# Mutating a nanobody against UPF0102 protein AZKH_3739

The target is UPF0102 protein AZKH_3739: MREEKGNTGAGIVDPARGAKQARGKAAEMLAERFLSSRGVTTIARNVRCRGGEVDLICFDRGAVVFVEVRLRTNPRFGGAAASITATKRRRIELAARWWLYGAGRRHAERPCRFDAILLSSLDEDGIDWIRGAFDACFA

The starting nanobody, numbered sequentially along its chain, is: QVQLQESGGGLVQAGGSLRLSCKASGIIFGIRLMTWYRQAPGKERELVALILKSGLPFTVDSVKGRFTISRDNVQNTVYLEMNNLKPEDTAVYYCNALDLELNRDYWGQGTQVTVSS

Modelled complex:
């Protein structure tokens, strides 16, 4: 007998939210592996404060690197690669400052930079690493 | 269309093991990511483990070392090997498949895992 009752999971699972969560995690996992293969080690992940968020905080040859990870949704227009907005930059900078005054305090005197990792797919072939994706650092 | 068939749930004593399976069938060429979620009574659904088409796996910290995700690309089946089960692992477990090119998710019906103390 075919079972259809309740097996669709209506009301138990939020398909749209689940899809975004898993794809974001997959993108971050690939970014971290990619950076690790190039000697960039992760020191913190998904740092959040009020009004701010940064995906990865890494260490690269004496510098602290704040990394935004984006999965491209529209490659035709350059999508996420072209449009780390001023608002997004401010959110990343706020989280970076918050972290450097707290959990990352021992790194506060190091040079820092802001990078982006752009993925065109969920595999290793589509990774574009933009070093110094925006110029803002603490002044 | 993609159909997901989950199996392997059931009742098990604390400390025991179960192996969940999720077989994908239909037009599966675009499936890039397979994921296990779980939802306990009264709680929000949470991510448990995911695996890329390449075989690259991930499990959340709460189950790391106890749960292992793997896949068989010939049979288009993803497995969740669950060891040292605890009462807090009790939940309905759901398989999800993401077709990235169509930007579409597919869900299984869920399989109940119950861990008695």
């Amino acid at each position: 007998m075919r079972e259809e009752k309740g097996n669709t999971g209506a009301g138990i699972v939020d398909p749209a939210r689940g899809a975004k969560q898993a794809r974001g995690k997959a993108a971050e996992m690939l970014a971290e592996r990619f950076l690790s293969s190039r000697g960039v080690t992760t020191i913190a992940r998904n740092v959040r404060c009020r009004g701010g968020e940064v995906d990865l905080i890494c260490f690269d040859r004496g510098a602290v690197v704040f990394v935004e990870v984006r999965l491209r949704t529209n490659p035709r227009f350059g999508g996420a690669a072209a449009s780390i907005t001023a608002t997004k930059r401010r959110r990343i900078e706020l989280a970076a400052r918050w972290w450097l005054y707290g959990a990352g305090r021992r790194h506060a005197e190091r040079p820092c930079r802001f990078d982006a990792i752009l993925l065109s797919s969920l595999d290793e072939d589509g990774i574009d690493w933009i070093r110094g994706a925006f110029d803002a650092c603490f002044a | 269309q993609v159909q997901l068939q989950e199996s392997g749930g059931g009742l098990v004593q604390a400390g025991g093991s179960l192996r969940l399976s999720c077989k994908a069938s239909g037009i599966i060429f675009g499936i890039r990511l397979m994921t296990w979620y779980r939802q306990a009574p009264g709680k929000e659904r949470e991510l448990v483990a995911l695996i890329l088409k390449s075989g690259l796996p991930f499990t959340v910290d709460s189950v790391k070392g106890r749960f292992t995700i793997s896949r068989d690309n010939v049979q288009n089946t993803v497995y969740l090997e669950m060891n040292n089960l605890k009462p807090e692992d009790t939940a309905v477990y759901y398989c999800n498949a993401l077709d990235l090119e169509l930007n579409r998710d597919y869900w299984g019906q869920g399989t109940q895992v119950t861990v008695s103390s």

All structures and binding effects here are model predictions, not experimental findings.

## Step 1: leucine 50 to valine, leucine 56 to methionine

Carrying Val50 and Met56, the binder is predicted to bind far worse than its parent, the starting design. Both leucines sit in CDR2, where Leu50 rests against target Ala22 and Lys25, and Leu56 against target Met29 and Arg33. Shorter valine may leave a gap, but the variant cannot be placed reliably and neither mutation is tested alone. Both are dropped.

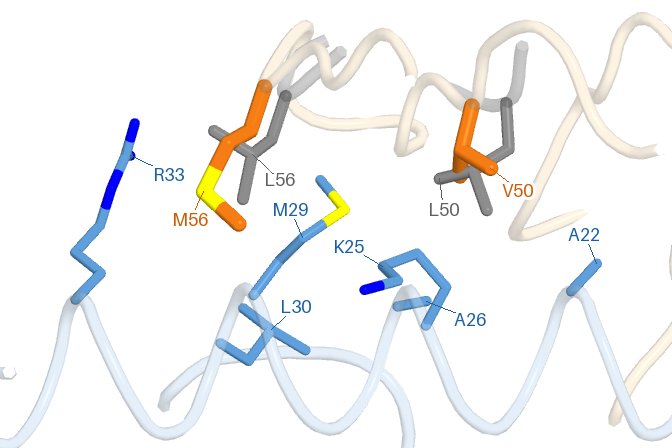
Leucine 50 to valine and leucine 56 to methionine, old side chains gray and new ones orange, with target residues including Ala22, Lys25, Met29 and Arg33 in blue. These views use one predicted model apiece and draw its polar contacts as dashes; some don't hold up in repeat predictions, and the text doesn't count them.

## Step 2: leucine 50 to arginine, phenylalanine 58 to lysine

For Arg50 with Lys58, predicted binding deteriorates sharply relative to the parent. The original CDR2 side chains both lie against target Lys25, and Phe58 also covers target Met29. No dependable binding mode emerges, plausibly because positive charges replace nonpolar groups beside a lysine. The parent stays.

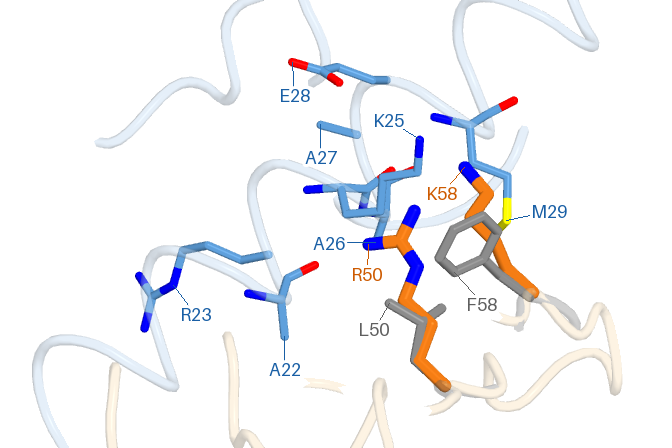
Leucine 50 to arginine and phenylalanine 58 to lysine, overlaid on the parent's pose near target Ala22, Lys25 and Met29.

## Step 3: leucine 50 to tryptophan, aspartate 105 to phenylalanine

With Trp50 and Phe105 in place, the binder is expected to underperform the parent by a wide margin. Leu50 meets target Ala22, and Asp105 in CDR3 meets target Ala19. Packing against alanines brings a binder close to the helix backbone, so large rings may not fit, although the variant's placement is too uncertain to tell. Neither is kept.

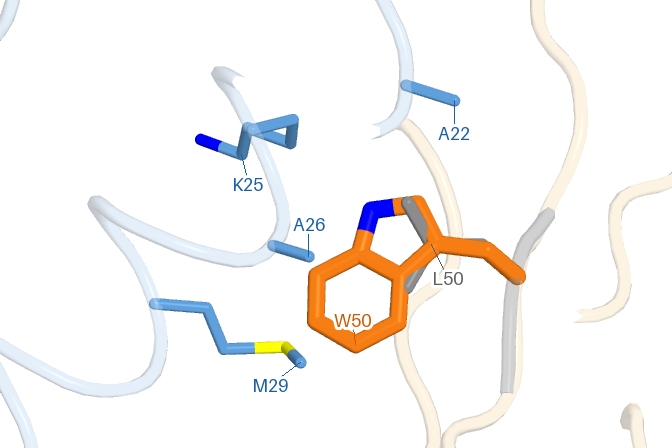
Leucine 50 to tryptophan, overlaid on the parent's pose near target Ala22, Lys25, Ala26 and Met29.

## Step 4: arginine 32 to lysine, phenylalanine 58 to serine, leucine 98 to tyrosine

The Lys32, Ser58 and Tyr98 variant is a stronger predicted binder than the parent. In CDR3, Tyr98 keeps leucine's contact with target Arg23 and also reaches target Leu122. In CDR1, Lys32 trades arginine's salt bridge with target Asp123 for packing against that same leucine. Ser58 retains target Met29 but releases Lys25.

Elsewhere, binder Leu47 also leaves target Lys25, binder Tyr37 gains a hydrogen bond to the target's Ala19 backbone, and binder Asn103 meets target Thr73. A broad ring suits a surface of arginine and leucine, but the credit cannot be divided. This variant becomes the parent.

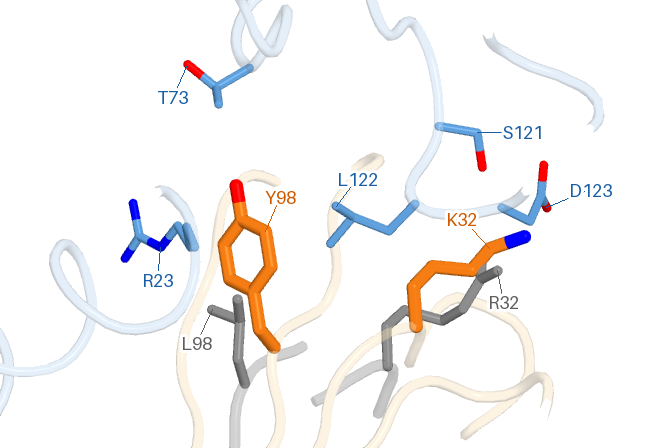
Leucine 98 to tyrosine and arginine 32 to lysine beside target Arg23, Leu122 and Asp123.

## Step 5: phenylalanine 29 to serine, lysine 32 to arginine, tyrosine 98 to phenylalanine

Carrying Ser29, Arg32 and Phe98, the binder is predicted to bind much like the parent. Binder position 29, in CDR1, makes no lasting contact either way. Arg32 still meets target Leu122, and Phe98 still spans target Arg23 and Leu122, suggesting that the ring matters more than tyrosine's hydroxyl. The parent is retained.

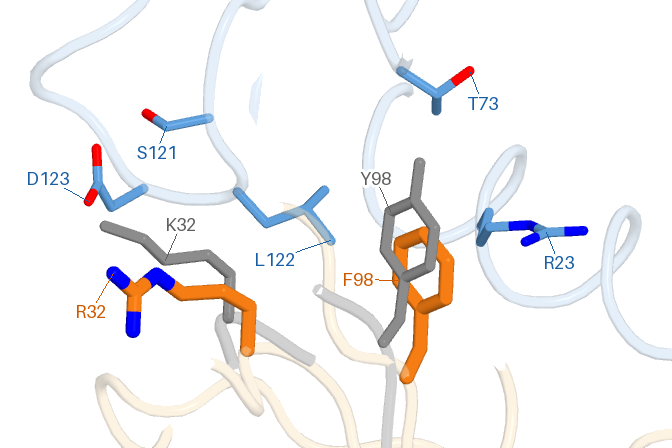
Tyrosine 98 to phenylalanine and lysine 32 to arginine beside target Arg23, Leu122 and Asp123.

## Step 6: leucine 33 to serine, aspartate 105 to glutamate

For Ser33 with Glu105, computed binding falls far below the parent's. Leu33 in CDR1 nestles among target Ala22, Arg23, Ala26 and Leu122, while the parent's Asp105 forms a salt bridge with target Arg23. Serine probably underfills that hollow, and longer glutamate may misplace the charge, but there is no trustworthy complex to inspect. Both are discarded.

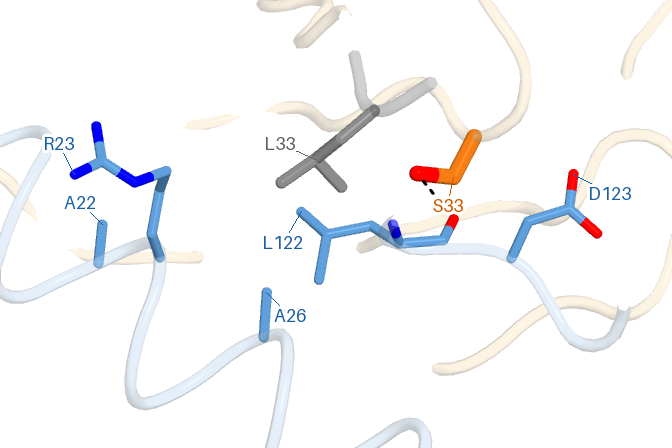
Leucine 33 to serine among target Ala22, Arg23, Ala26 and Leu122.

## Step 7: leucine 33 to arginine, tyrosine 98 to lysine

With Arg33 and Lys98 in place, the binder is predicted to underperform the parent severely. Both original residues press against target Arg23 and Leu122. Burying positive charges between an arginine and a leucine is likely to be costly, which may be why no clear binding mode appears. The parent stands.

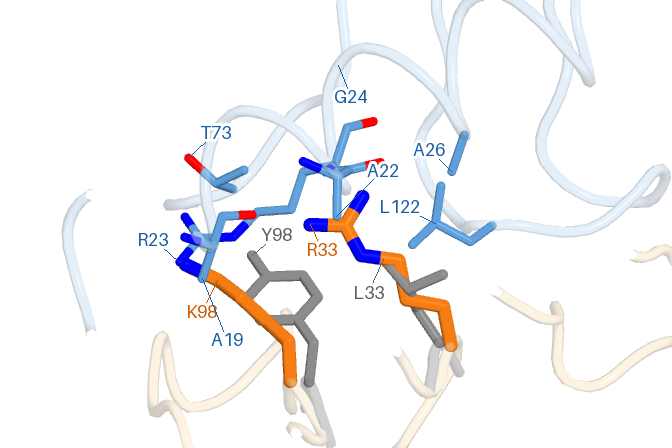
Leucine 33 to arginine and tyrosine 98 to lysine, overlaid on the parent's pose near target Arg23 and Leu122.

## Step 8: leucine 52 to tyrosine, aspartate 105 to glutamine

The Tyr52 and Gln105 variant is a much weaker predicted binder than the parent. Leu52 in CDR2 lies against target Met29 and Leu30, a nonpolar patch that may not accommodate tyrosine's hydroxyl. Neutral glutamine also cannot reproduce Asp105's salt bridge with target Arg23. With the variant's position unresolved, either explanation is possible, and neither mutation is kept.

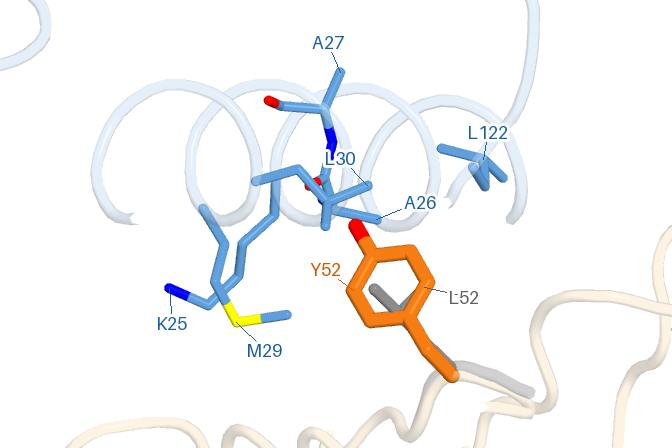
Leucine 52 to tyrosine, overlaid on the parent's pose near target Ala26, Met29 and Leu30.

## Step 9: leucine 33 to tyrosine, tyrosine 98 to tryptophan

Carrying Tyr33 and Trp98, the binder is expected to bind far worse than the parent. Tyr33 keeps leucine's partners and adds a hydrogen bond to the target's Arg23 backbone, while Trp98 extends to target Leu71 and Thr73. However, binder Asn103 loses its hydrogen bond to target Arg23 and its contact with Thr73. The larger rings may crowd the site despite their added contacts, and both are dropped.

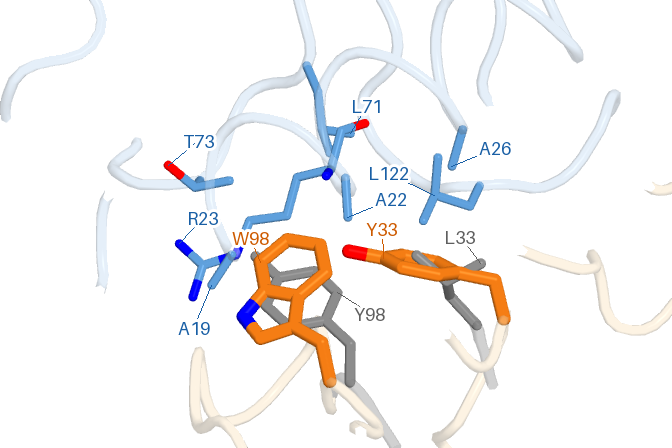
Leucine 33 to tyrosine and tyrosine 98 to tryptophan beside target Arg23, Leu71, Thr73 and Leu122.

## Step 10: leucine 52 to phenylalanine, leucine 56 to threonine, arginine 104 to lysine

For Phe52, Thr56 and Lys104, predicted binding is essentially unchanged from the parent's. Phe52 adds target Ala26 to leucine's contacts, whereas Thr56 loses target Met29 and only grazes Arg33. Binder position 104, in CDR3, has no stable partner before or after. Gains and losses may cancel, and the parent stays.

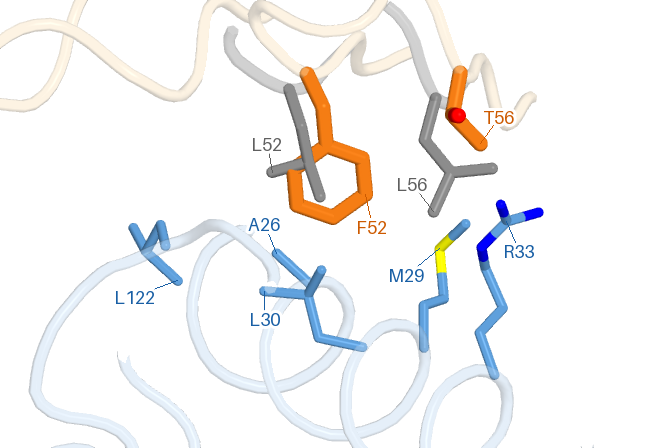
Leucine 52 to phenylalanine and leucine 56 to threonine beside target Ala26, Met29, Leu30 and Arg33.

## Step 11: serine 54 to valine, leucine 100 to proline

With Val54 and Pro100 in place, the binder is predicted to outperform the parent. In CDR2, Val54 brushes target Leu30, Arg33 and Asp123, where serine has no steady partner. In CDR3, Pro100 keeps target Ser121 and exchanges target Leu71 for Leu122. Framework Glu44 also gains a salt bridge with target Arg17. Valine may extend the nonpolar surface and proline may stiffen its loop, but their effects are not separated. Both are carried forward.

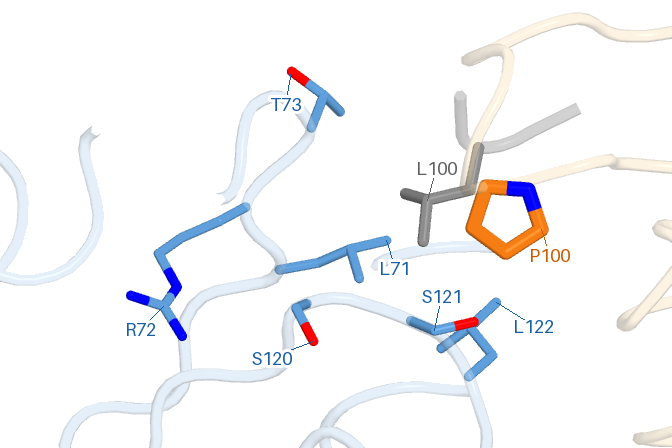
Leucine 100 to proline beside target Leu71, Ser121 and Leu122.

## Step 12: leucine 33 to isoleucine, leucine 52 to phenylalanine

The Ile33 and Phe52 variant is computed to be a far weaker binder than the parent. Ile33 loses target Ala22, and Phe52 gives up target Leu122 for Met29 and Leu30. Binder Tyr37 also loses its hydrogen bond to the target's Ala19 backbone. Since Phe52 is tolerated in step 10, isoleucine's branch near the backbone is the likelier problem, although the parents differ. Neither is kept.

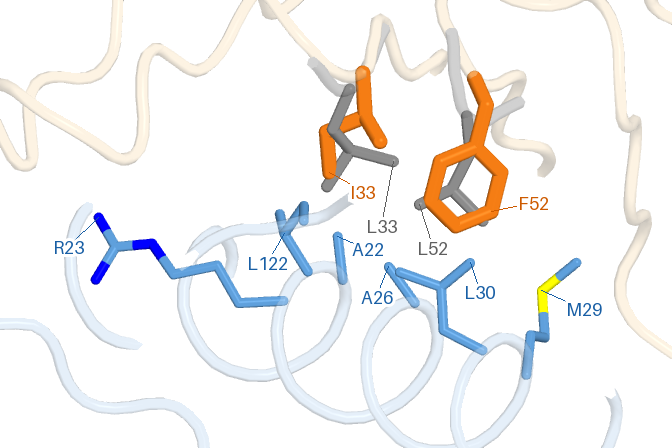
Leucine 33 to isoleucine and leucine 52 to phenylalanine beside target Ala22, Ala26, Met29 and Leu122.

## Step 13: phenylalanine 29 to glutamate, proline 57 to methionine

Carrying Glu29 and Met57, the binder is predicted to bind better than the parent. Binder position 29 still has no lasting contact, and Met57 in CDR2 only skims target Met29, as proline does. The contacts do not explain the gain. Both mutations join the parent.

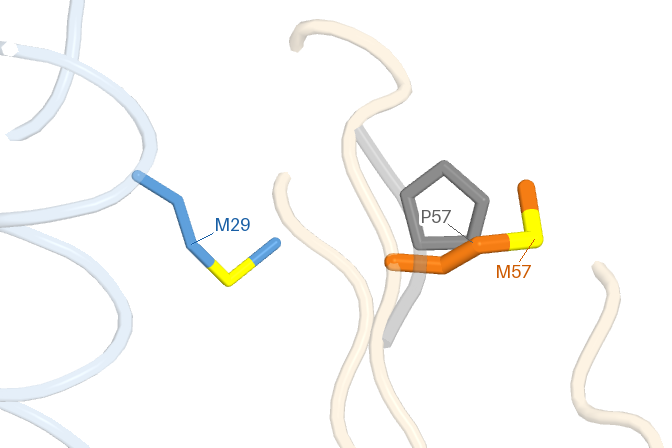
Proline 57 to methionine beside target Met29.

## Step 14: leucine 50 to tyrosine, serine 58 to glycine, aspartate 105 to asparagine

For Tyr50, Gly58 and Asn105, modelled binding deteriorates relative to the parent. Tyr50 holds target Lys25 and Met29 but loses Ala22, Gly58 lets go of target Met29, and uncharged Asn105 forfeits the salt bridge with target Arg23. New packing by binder Thr35 and Leu47 apparently does not compensate, so the parent is retained.

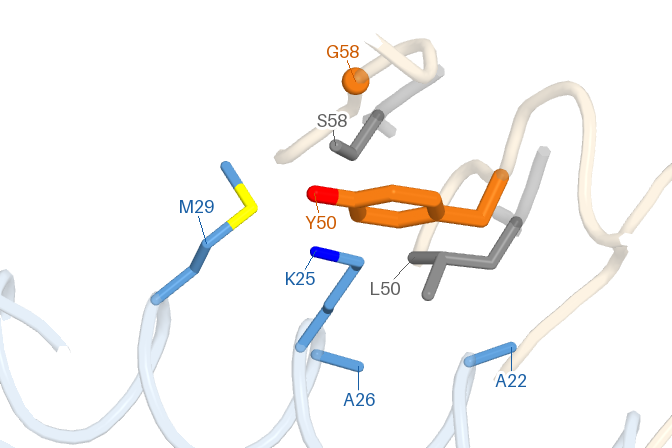
Leucine 50 to tyrosine and serine 58 to glycine beside target Ala22, Lys25 and Met29.

## Step 15: tyrosine 98 to phenylalanine, proline 100 to leucine, glutamate 101 to alanine

With Phe98, Leu100 and Ala101 in CDR3, the binder is expected to roughly match the parent. Phe98 again preserves the ring's contacts. Leu100 leaves target Leu122 but reaches Leu71 and Ser120, and Ala101 gives up only a faint contact with target Ser121. Proline therefore seems dispensable in this combination. The parent stays.

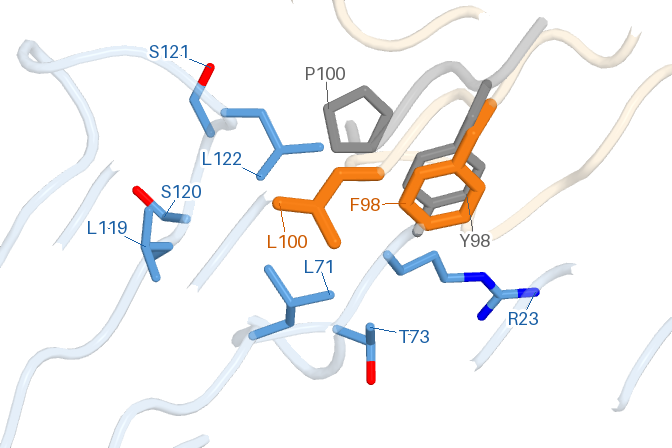
Proline 100 to leucine and tyrosine 98 to phenylalanine beside target Arg23, Leu71, Ser121 and Leu122.

## Step 16: leucine 52 to tryptophan, proline 100 to isoleucine, asparagine 103 to isoleucine

The Trp52, Ile100 and Ile103 variant is a far weaker predicted binder than the parent. Leu52 now sits against target Ala26, where tryptophan may be too bulky. The isoleucines could also disturb CDR3's contacts with target Ser121, Leu122 and Thr73. Without a reliable complex the cause remains open, and all three are discarded.

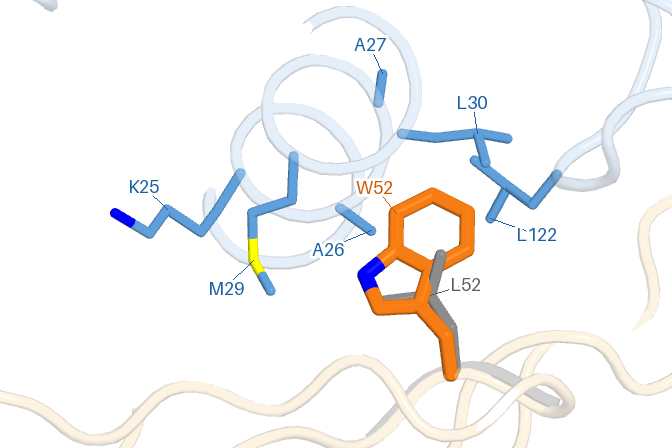
Leucine 52 to tryptophan, overlaid on the parent's pose near target Ala26, Met29 and Leu30.

## Step 17: lysine 32 to tryptophan, tyrosine 98 to aspartate

Carrying Trp32 and Asp98, the binder is predicted to bind far worse than the parent. The parent's Lys32 now makes a hydrogen bond to target Ser121 and a salt bridge with Asp123, whereas tryptophan only leans on target Leu122. Asp98 pairs with target Arg23, but the ring's packing disappears, the binder shifts, and its Asp105 loses its own bridge to that arginine. The new charge pair seems merely to replace an existing one. Neither mutation is kept.

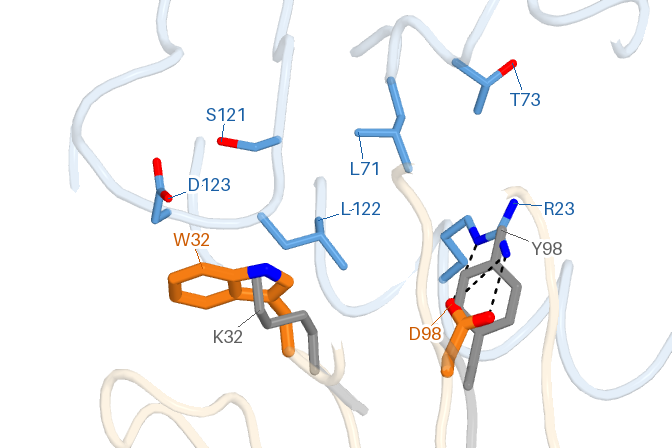
Tyrosine 98 to aspartate and lysine 32 to tryptophan beside target Arg23, Ser121, Leu122 and Asp123.

## The resulting design

The best design is the variant from step 13: QVQLQESGGGLVQAGGSLRLSCKASGIIEGIKLMTWYRQAPGKERELVALILKVGLMSTVDSVKGRFTISRDNVQNTVYLEMNNLKPEDTAVYYCNAYDPELNRDYWGQGTQVTVSS

It carries Glu29, Lys32, Val54, Met57, Ser58, Tyr98 and Pro100, gathered in steps 4, 11 and 13. Its interface is modelled with confidence, and it is predicted to bind far better than the starting nanobody.

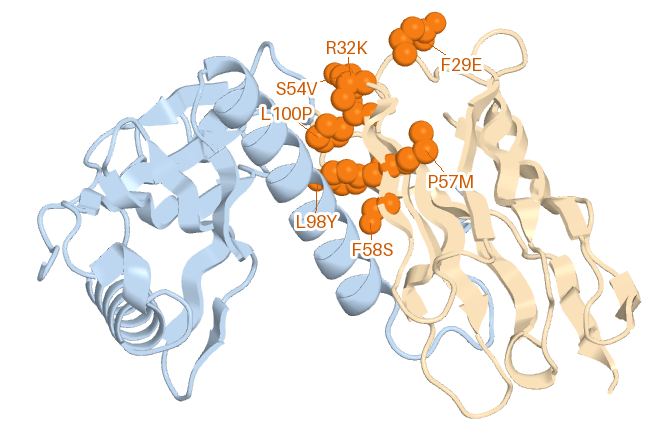
The whole complex, with the target pale blue, the binder pale orange and the side chains that differ from the start as orange spheres.

## What this target wants from a binder

The predictions favor medium-sized nonpolar side chains along the target helix from Ala22 to Arg33, supplied by binder Leu33, Leu50, Leu52 and Leu56. Every variant replacing Leu33 or Leu50 fares worse, though always alongside other mutations. Framework Tyr37 adds hydrogen bonds to the target backbone at Gly18 and Ala19.

Around target Arg23 and Leu122, they favor tyrosine or phenylalanine at binder position 98, with Asp105 supplying the negative charge. Binder position 32 accepts lysine or arginine near target Asp123, and position 100 accepts proline or leucine against target Ser121.

They argue against charges at binder positions 33, 50 and 98, against tryptophan at 32, 50, 52 and 98, and against giving up established polar contacts for extra bulk.